# Design review: a minibinder against an RloB-like protein

The binder covered an exposed strand of an RloB-like protein from Streptosporangium canum, along with the helices beside it. In the 68-residue starting design, the first strand paired with the target's strand, while the first helix lay across a largely nonpolar patch nearby. All structures and binding outcomes here were computed rather than measured.

Target sequence: MRQVQEITESSKGDHLSVVREAVSRVSNEYDAVWCVLDTELDETLTAAMLREARRGPVEIGLSTPCFEFWLILHHVDCARPFQSAEDAKRKLREIVPSWSESNTRFADFADGIDAACRRAQKLSPDSGEPLKNPSTGVRQLVARLQSGSEAR

Starting binder: MNLKEIIAFPLLFVGPLKVYRIKRLPDGRLRVDVRSAYNPLAETEEERYAGPRTFRFIENDDELEISQ

Computed backbone of the complex, before any changes:
């Protein structure tokens, strides 16, 4: 009988299948396609995701160790390395005590998006080191949304 | 939903399984399709994990279209 924890853990194959699906569904209907994914401090997975994204006009926004680091930057500067995605989630719960993976409130973060972008850029100015611990490339997606396709 | 709200919606989709598809509509409005493995807007755990959904957000439109 499988452990409950094994049933609830995400599969790293799911990350690759998301990128593959995004590449396979490229069409003229969209101006841009972005995959937003965690590195989980996994060099092999990260390299594979980047390699797969290069097969099509798909952008990839990676966060190390995970997306919750992007959320942390809405509230505070943070440059200390994390041991795991769970380490980052613990930090976020310390900052926003009501936060959980099933309770992410718009009002808790909406005022911090400009600061998050500045903090992310300071840590990784060109987002060229996706495994830098910590880092996030989600700022580039925000910039894309703020600009029109032709204004870039 | 205004542009700031559309930008902030990544904050509603916690997890590693999100695809954003972006289009500037002919009338100038931004359209953002977010495909997520979980339904972060669900009120029950059953609905939350019922499979991937695409959420369509359009600038200056209060209606949210949800599809498979």
């Amino acid at each position: 009988m499988r452990q409950v924890q094994e049933i609830t853990e995400s599969s790293k194959g799911d990350h690759l299948s998301v990128v593959r699906e995004a590449v396979s569904r490229v069409s003229n209907e969209y101006d841009a396609v972005w995959c937003v994914l965690d590195t989980e401090l996994d060099e092999t997975l990260t390299a594979a995701m980047l390699r797969e994204a290069r097969r099509g006009p798909v952008e990839i926004g990676l966060s190390t160790p995970c997306f919750e680091f992007w959320l942390i930057l809405h509230h505070v500067d943070c440059a200390r390395p994390f041991q795991s995605a769970e380490d980052a989630k613990r930090k976020l719960r310390e900052i926003v005590p009501s936060w959980s993976e099933s309770n992410t409130r718009f009002a808790d973060f909406a005022d911090g998006i400009d600061a998050a972008c500045r903090r992310a850029q300071k840590l990784s100015p060109d987002s060229g080191e996706p495994l830098k611990n910590p880092s996030t490339g989600v700022r580039q997606l925000v910039a894309r949304l703020q600009s029109g396709s032709e204004a870039r | 939903m205004n542009l700031k709200e559309i930008i902030a919606f990544p904050l509603l989709f916690v997890g590693p399984l999100k695809v954003y598809r972006i289009k500037r509509l002919p009338d100038g409005r931004l359209r953002v399709d977010v495909r997520s493995a979980y339904n972060p807007l669900a009120e029950t755990e059953e609905e939350r994990y019922a499979g991937p959904r695409t959420f369509r957000f359009i600038e200056n439109d209060d209606e949210l279209e949800i599809s498979q």

Each mutant was made from the current lead, meaning the best design up to that point, and compared with it. All mutations were in the binder.

## 1. p.Val14Ile + p.Val32Ile

In the p.Val14Ile + p.Val32Ile mutant, predicted binding was about as strong as in the starting design, which remained the lead. On the binder's first helix, Ile14 kept valine's contact with target Thr104 but lost target Glu68. On its second strand, Ile32 packed against target Leu145, which valine had only grazed. The small loss and gain may have cancelled.

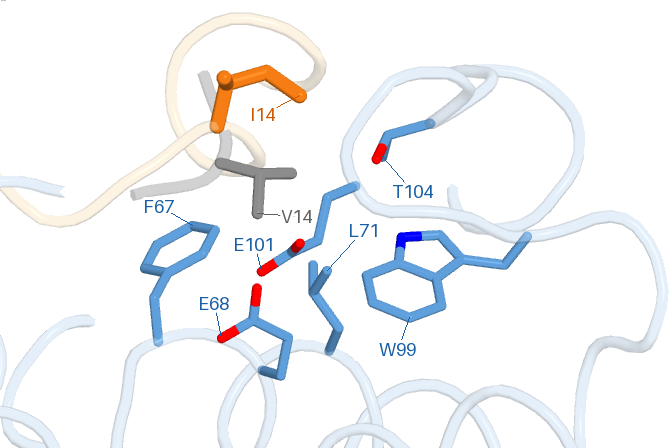
The p.Val14Ile site near target Glu68 and Thr104, with the old side chain gray, the new one orange and target residues blue. Each close-up shows one of several predicted models, with close polar atoms joined by dashes; the discussion ignores those that don't recur across predictions.

## 2. p.Lys18Arg + p.Arg35Ile

When introduced together, p.Lys18Arg + p.Arg35Ile impaired predicted binding and were dropped. Like lysine, the binder's Arg18 hydrogen-bonded through its backbone to target Val36 and lay against Val36 and Phe67. Binder position 35 traded a faint contact with target Glu21 for one with target Arg25. These similar contacts did not explain the decline.

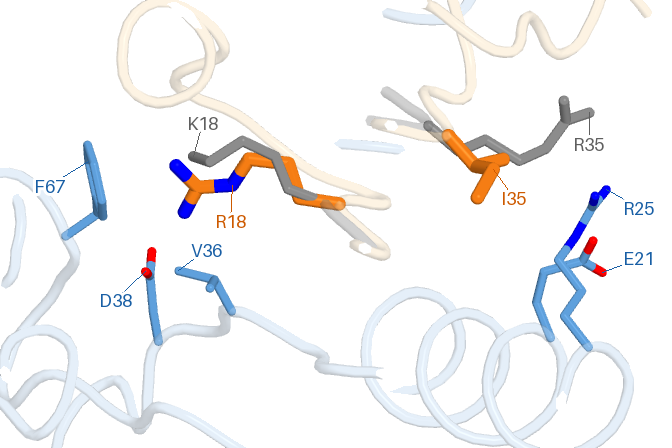
The p.Lys18Arg + p.Arg35Ile sites with target Glu21, Arg25, Val36 and Phe67.

## 3. p.Tyr20Asn + p.Arg56Leu

Making p.Tyr20Asn + p.Arg56Leu sent predicted binding down, so the lead stood. On the binder's pairing strand, Asn20 kept the backbone bond to target Trp34 but lost tyrosine's packing against target Val36 and Leu141. Binder Leu56 lost arginine's marginal contact with target Glu29. Uncovering nonpolar surface was a plausible cost, though neither mutation was tested alone.

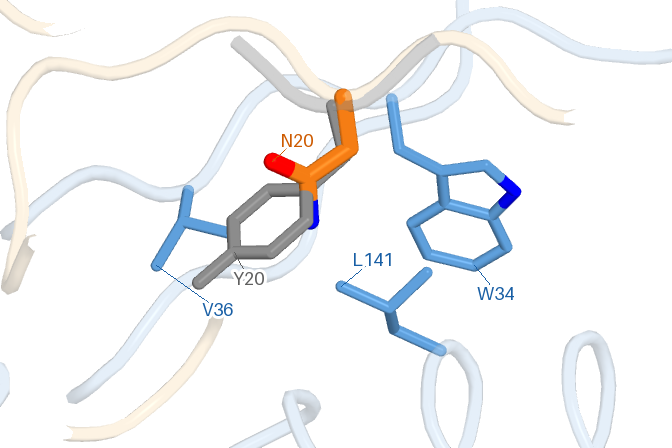
The p.Tyr20Asn site with target Trp34, Val36 and Leu141.

## 4. p.Pro16Met

With p.Pro16Met, predicted binding held steady, and proline was retained. In the loop before the binder's first strand, proline had brushed target His15, Val36 and Asp38. The longer, flexible methionine reached target Ser11 instead, a small polar partner that probably offered little surface to bury.

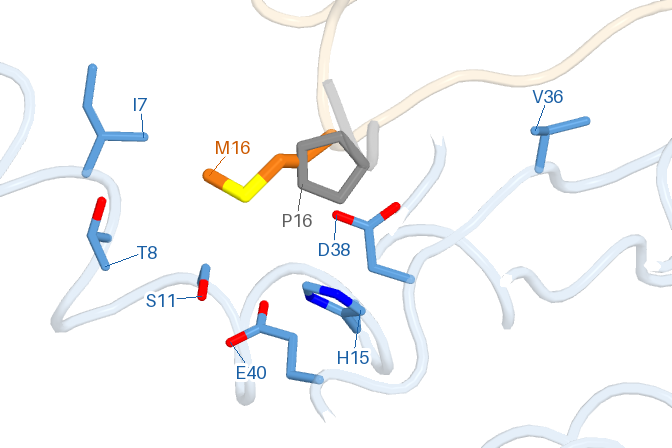
The p.Pro16Met site with target Ser11, His15, Val36 and Asp38.

## 5. p.Val14Ala + p.Arg56Leu

In the p.Val14Ala + p.Arg56Leu mutant, modelled binding was weaker than in the current lead, and both mutations were discarded. Binder Ala14 still touched target Thr104 but no longer Glu68, and binder Leu56 had no stable partner. The salt bridge from binder Lys23 to target Asp31 also vanished. Mutant 3 shared p.Arg56Leu, which made it a suspect without isolating it.

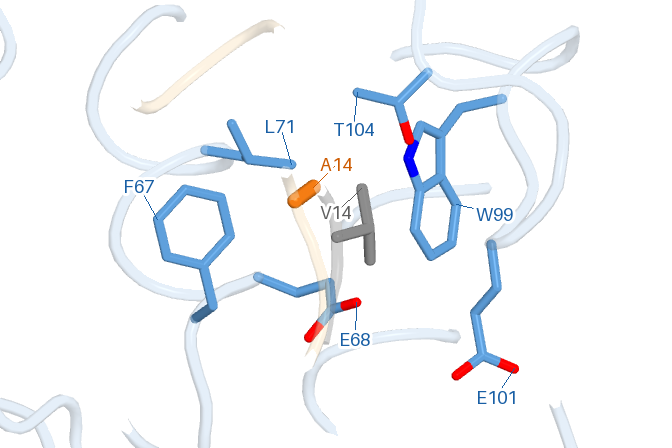
The p.Val14Ala site near target Glu68 and Thr104.

## 6. p.Ala8Leu + p.Val14Ala

Introducing p.Ala8Leu + p.Val14Ala had little effect on predicted binding and left the lead unchanged. On the binder's first helix, Leu8 extended alanine's contact with target Phe106 to Ala110 and Ile113, while Ala14 lost steady contact with the target. The added nonpolar packing may have offset that loss, or neither change may have mattered much.

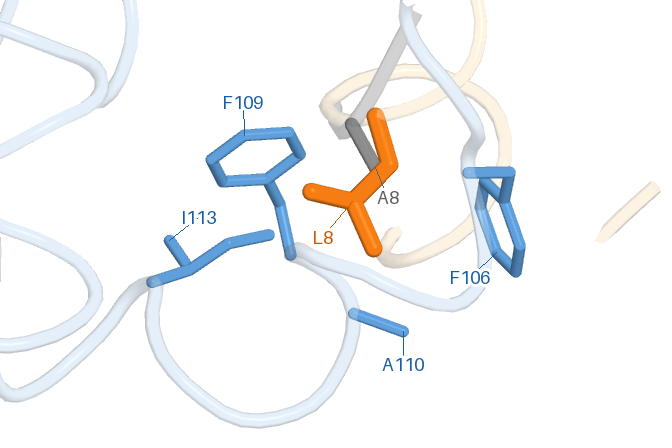
The p.Ala8Leu site with target Phe106, Ala110 and Ile113.

## 7. p.Tyr20Lys

Making p.Tyr20Lys drove predicted binding sharply down, and tyrosine stayed. Binder Lys20 preserved the backbone bond to target Trp34 and still lay against target Val36 and Leu141, so its partners alone did not explain the fall. A charged chain probably suited this nonpolar site much less than a broad aromatic ring. The earlier asparagine mutant fitted the same reading.

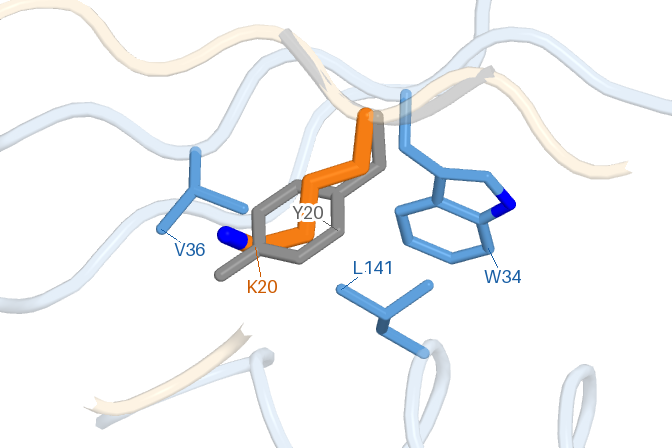
The p.Tyr20Lys site with target Trp34, Val36 and Leu141.

## 8. p.Glu5Gln + p.Lys18Ser

With p.Glu5Gln + p.Lys18Ser, predicted binding improved, and this mutant became the current lead. Binder Gln5 only skimmed target Phe106, against which glutamate had packed. Binder Ser18 kept the backbone bond to target Val36 but gave up lysine's packing on Val36 and Phe67.

Binder Leu11 and Pro16 now met target Phe67, and binder Leu17 gained a backbone bond to target Val36, although binder Val14 lost its packing. Removing a long, charged side chain may have let nonpolar neighbors settle in, but neither mutation could be credited separately.

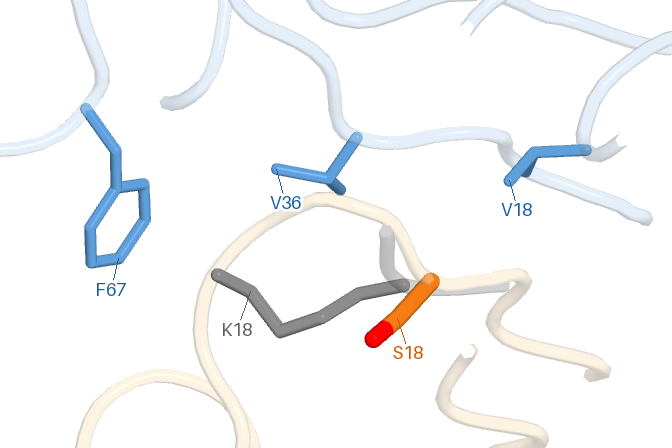
The p.Lys18Ser site with target Val18, Val36 and Phe67.

## 9. p.Arg31Glu + p.Asp33Glu

In the p.Arg31Glu + p.Asp33Glu mutant, computed binding was weaker than in the new lead, so neither was kept. On the binder's second strand, reversing the charge at position 31 removed a salt bridge to target Glu29. Binder Glu33 formed one with target Arg25 but lost aspartate's hydrogen bond and packing with target Tyr30. The new pairing apparently did not cover these losses.

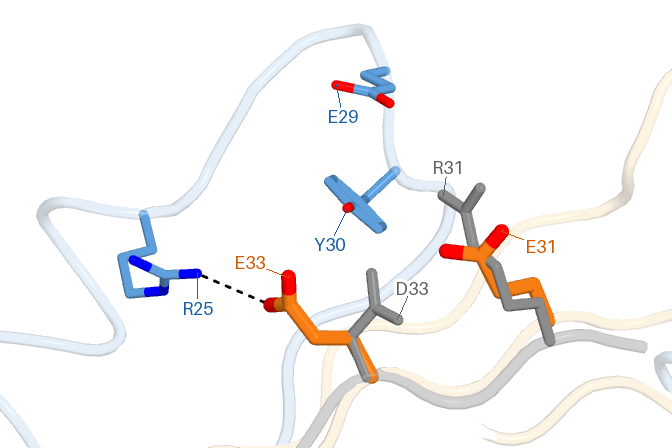
The p.Arg31Glu + p.Asp33Glu sites with target Arg25, Glu29 and Tyr30.

## 10. p.Pro16Val + p.Arg24Phe

When introduced, p.Pro16Val + p.Arg24Phe left predicted binding about level and were not adopted. Binder Val16 added target Leu37 to proline's partners, Val36 and Phe67. At the end of the binder's first strand, Phe24 kept the backbone bond to target Asp31 and packed against Asp31, Arg144, Leu145 and Gly148. It forfeited arginine's hydrogen bonds to the target backbone at Gly148 and Ala151, perhaps an even exchange.

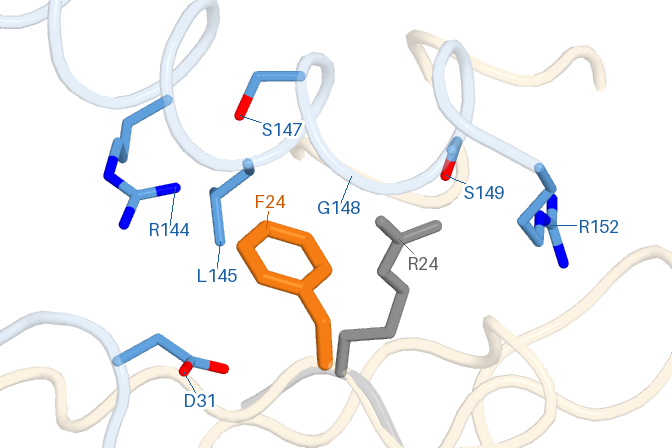
The p.Arg24Phe site with target Asp31, Arg144, Leu145 and Gly148.

## 11. p.Phe55Tyr

After p.Phe55Tyr, predicted binding stayed put, as did the lead. Neither ring at this position on the binder's third strand made steady contact with the target, so the added hydroxyl presumably had nothing to offer the interface.

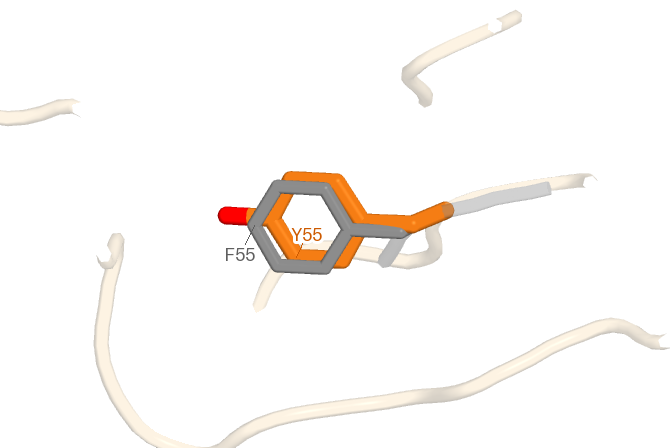
The p.Phe55Tyr site, with no target residue near enough to draw.

## 12. p.Glu59Thr

With p.Glu59Thr, modelled binding held steady, and the mutation was not carried forward. Glutamate in this binder loop had no stable target partner, and threonine just grazed target Ser149. The position seemed too peripheral for its charge to matter much.

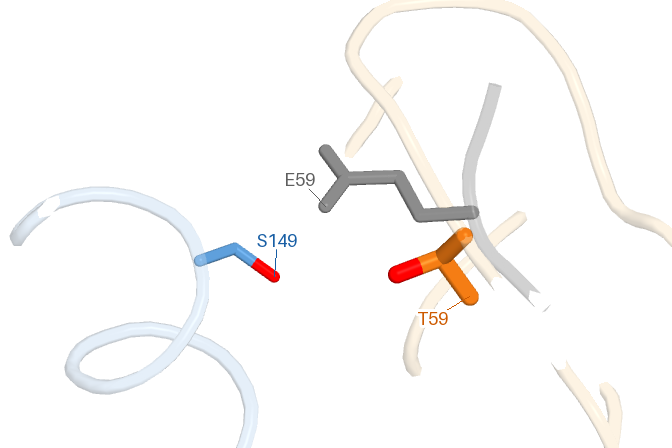
The p.Glu59Thr site beside target Ser149.

## 13. p.Leu17Asp

In the p.Leu17Asp mutant, predicted binding was stronger than in the current lead, which it replaced. At the start of the binder's pairing strand, leucine had merely rested against target His15. Aspartate hydrogen-bonded to it and kept the backbone bond to target Val36. Binder Leu11 also gained packing on target Val36, and binder Tyr20 on target Trp34. A short polar side chain appeared to suit the histidine better.

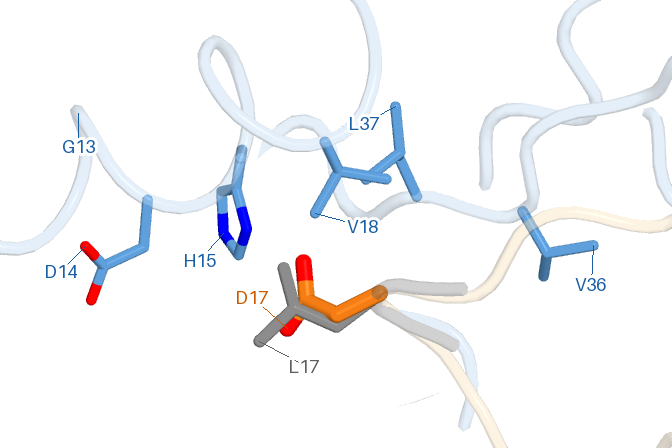
The p.Leu17Asp site with target His15 and Val36.

## 14. p.Leu11Ile + p.Glu59Phe

Introducing p.Leu11Ile + p.Glu59Phe made no clear difference to predicted binding, and both were set aside. On the binder's first helix, Ile11 kept target Phe67 and Val138 but exchanged Val36 for Leu141, Val142 and Leu145. Binder Phe59 only brushed target Ser149. The nonpolar patch seemed to accept either branched side chain.

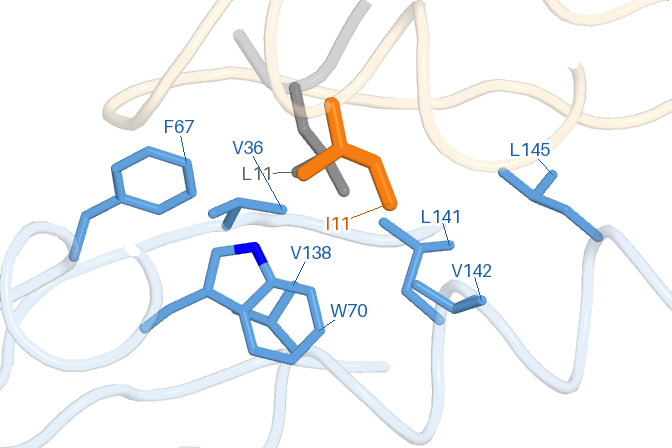
The p.Leu11Ile site with target Val36, Phe67, Val138, Leu141, Val142 and Leu145.

## 15. p.Asp17Tyr

Making p.Asp17Tyr lowered predicted binding, so aspartate remained. Binder Tyr17 still hydrogen-bonded to target His15 and Val36, added a bond to target Glu40, and packed against His15 and Leu37. Binder Leu11, however, lost target Val36. Since both leucine and tyrosine trailed aspartate, compactness or negative charge probably mattered beyond the hydrogen bond itself.

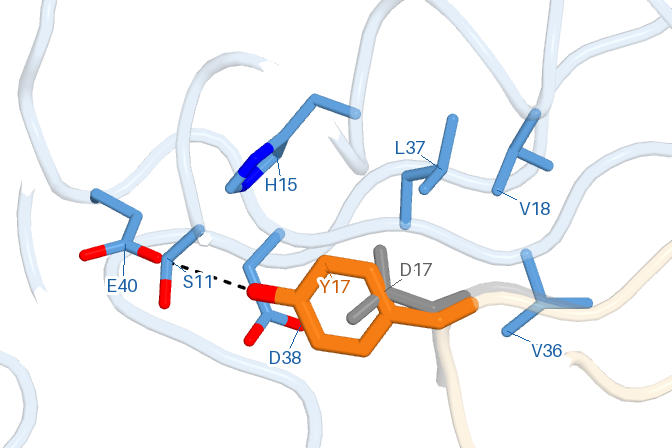
The p.Asp17Tyr site with target His15, Val36, Leu37 and Glu40.

## 16. p.Val32Ala

With p.Val32Ala, predicted binding weakened greatly, and valine was kept. The binder's Val32 had only grazed target Leu145, too little contact to explain such a drop. Elsewhere, binder Leu11, Leu12 and Tyr20 lost packing on target Phe67, Thr104 and Trp34, respectively. Valine may have braced the binder's core, which would also fit the tolerance of isoleucine in mutant 1.

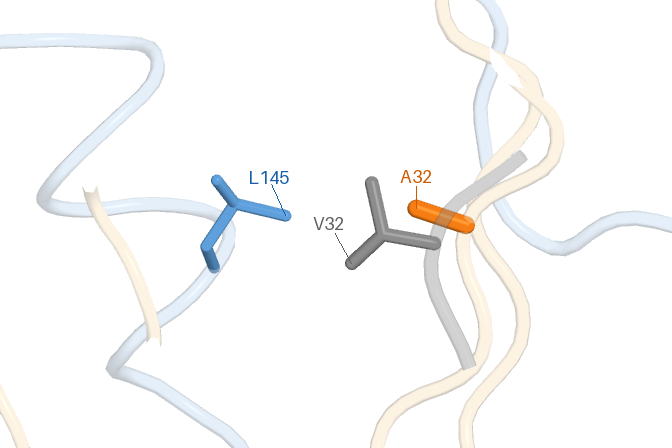
The p.Val32Ala site beside target Leu145.

## 17. p.Pro16Leu + p.Arg24Asp

In the p.Pro16Leu + p.Arg24Asp mutant, modelled binding was weaker than in the current lead, which stood. Binder Leu16 left target Phe67 for the charged Asp38. Binder Asp24 kept its backbone bond to target Asp31 and gained a salt bridge with target Arg144, but its negative charge sat close to that of Asp31. Either the lost ring contact or the repulsion could have been responsible.

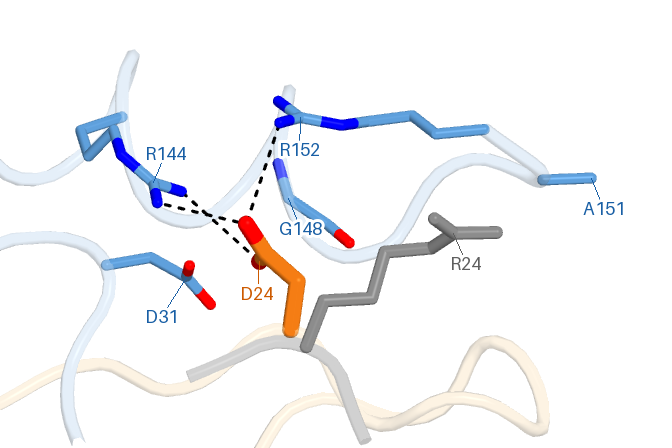
The p.Arg24Asp site with target Asp31, Arg144 and Ala151.

## 18. p.Asp27Tyr

When introduced, p.Asp27Tyr had essentially no effect on predicted binding and was not retained. Neither side chain in this binder loop engaged the target steadily. Contacts along the binder's first helix shifted, with no evident net consequence.

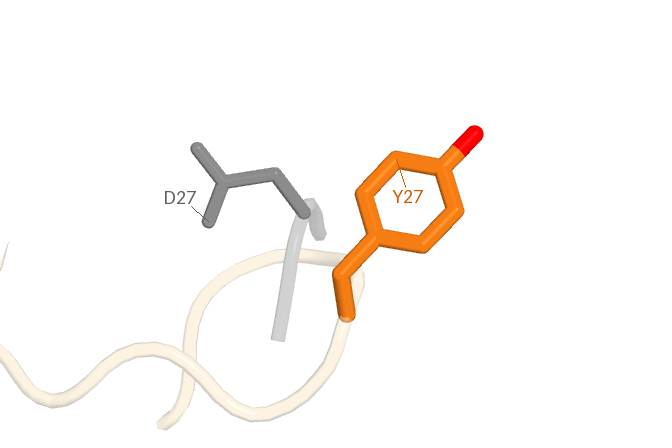
The p.Asp27Tyr site, with the old binder laid onto the new pose and no target residue near enough to draw.

## The final design and what the target wants

The best design was mutant 13, carrying p.Glu5Gln + p.Lys18Ser + p.Leu17Asp. Its predicted binding was far better than that of the starting design, and its interface was modelled with confidence.

Final binder: MNLKQIIAFPLLFVGPDSVYRIKRLPDGRLRVDVRSAYNPLAETEEERYAGPRTFRFIENDDELEISQ

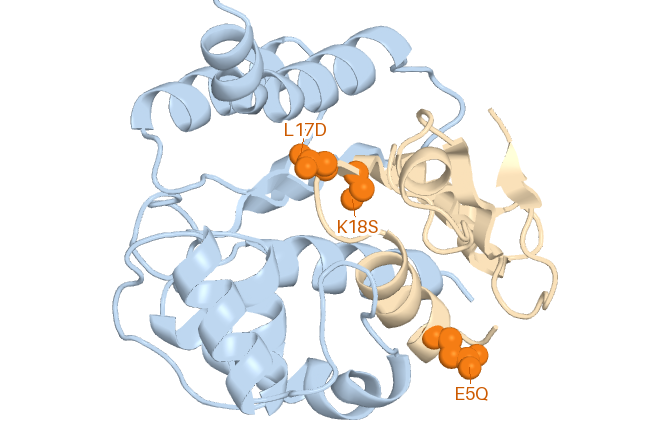
The final complex, with the target pale blue, the binder pale orange and side chains that differ from the start as orange spheres.

The predictions favored a binder strand paired with the target's Asp31 to Val36 stretch, through backbone bonds from binder positions 17, 18, 20, 22 and 24. Along it, they favored aspartate at 17 facing target His15 and aromatic Tyr20 over target Val36 and Leu141. A small side chain at 18 was also preferred, though serine was only tested together with Gln5.

The favored models covered the neighboring nonpolar surface with hydrophobic side chains: binder Ile7, Ile22 and Leu30 on target Leu145, binder Leu11 and Pro16 on target Phe67, and binder Ala8, Phe9 and Leu12 on target Phe106. At the rim, binder Lys23, Arg31 and Arg35 paired with target Asp31, Glu29 and Glu21, respectively.

The predictions argued most strongly against lysine at binder position 20 and against shrinking binder Val32 to alanine. They also disfavored leucine or tyrosine at 17 and, on evidence from paired mutations only, acidic residues at 24 and 31 or leucine at 56. Changes at binder positions 27, 55 and 59 offered no predicted gain.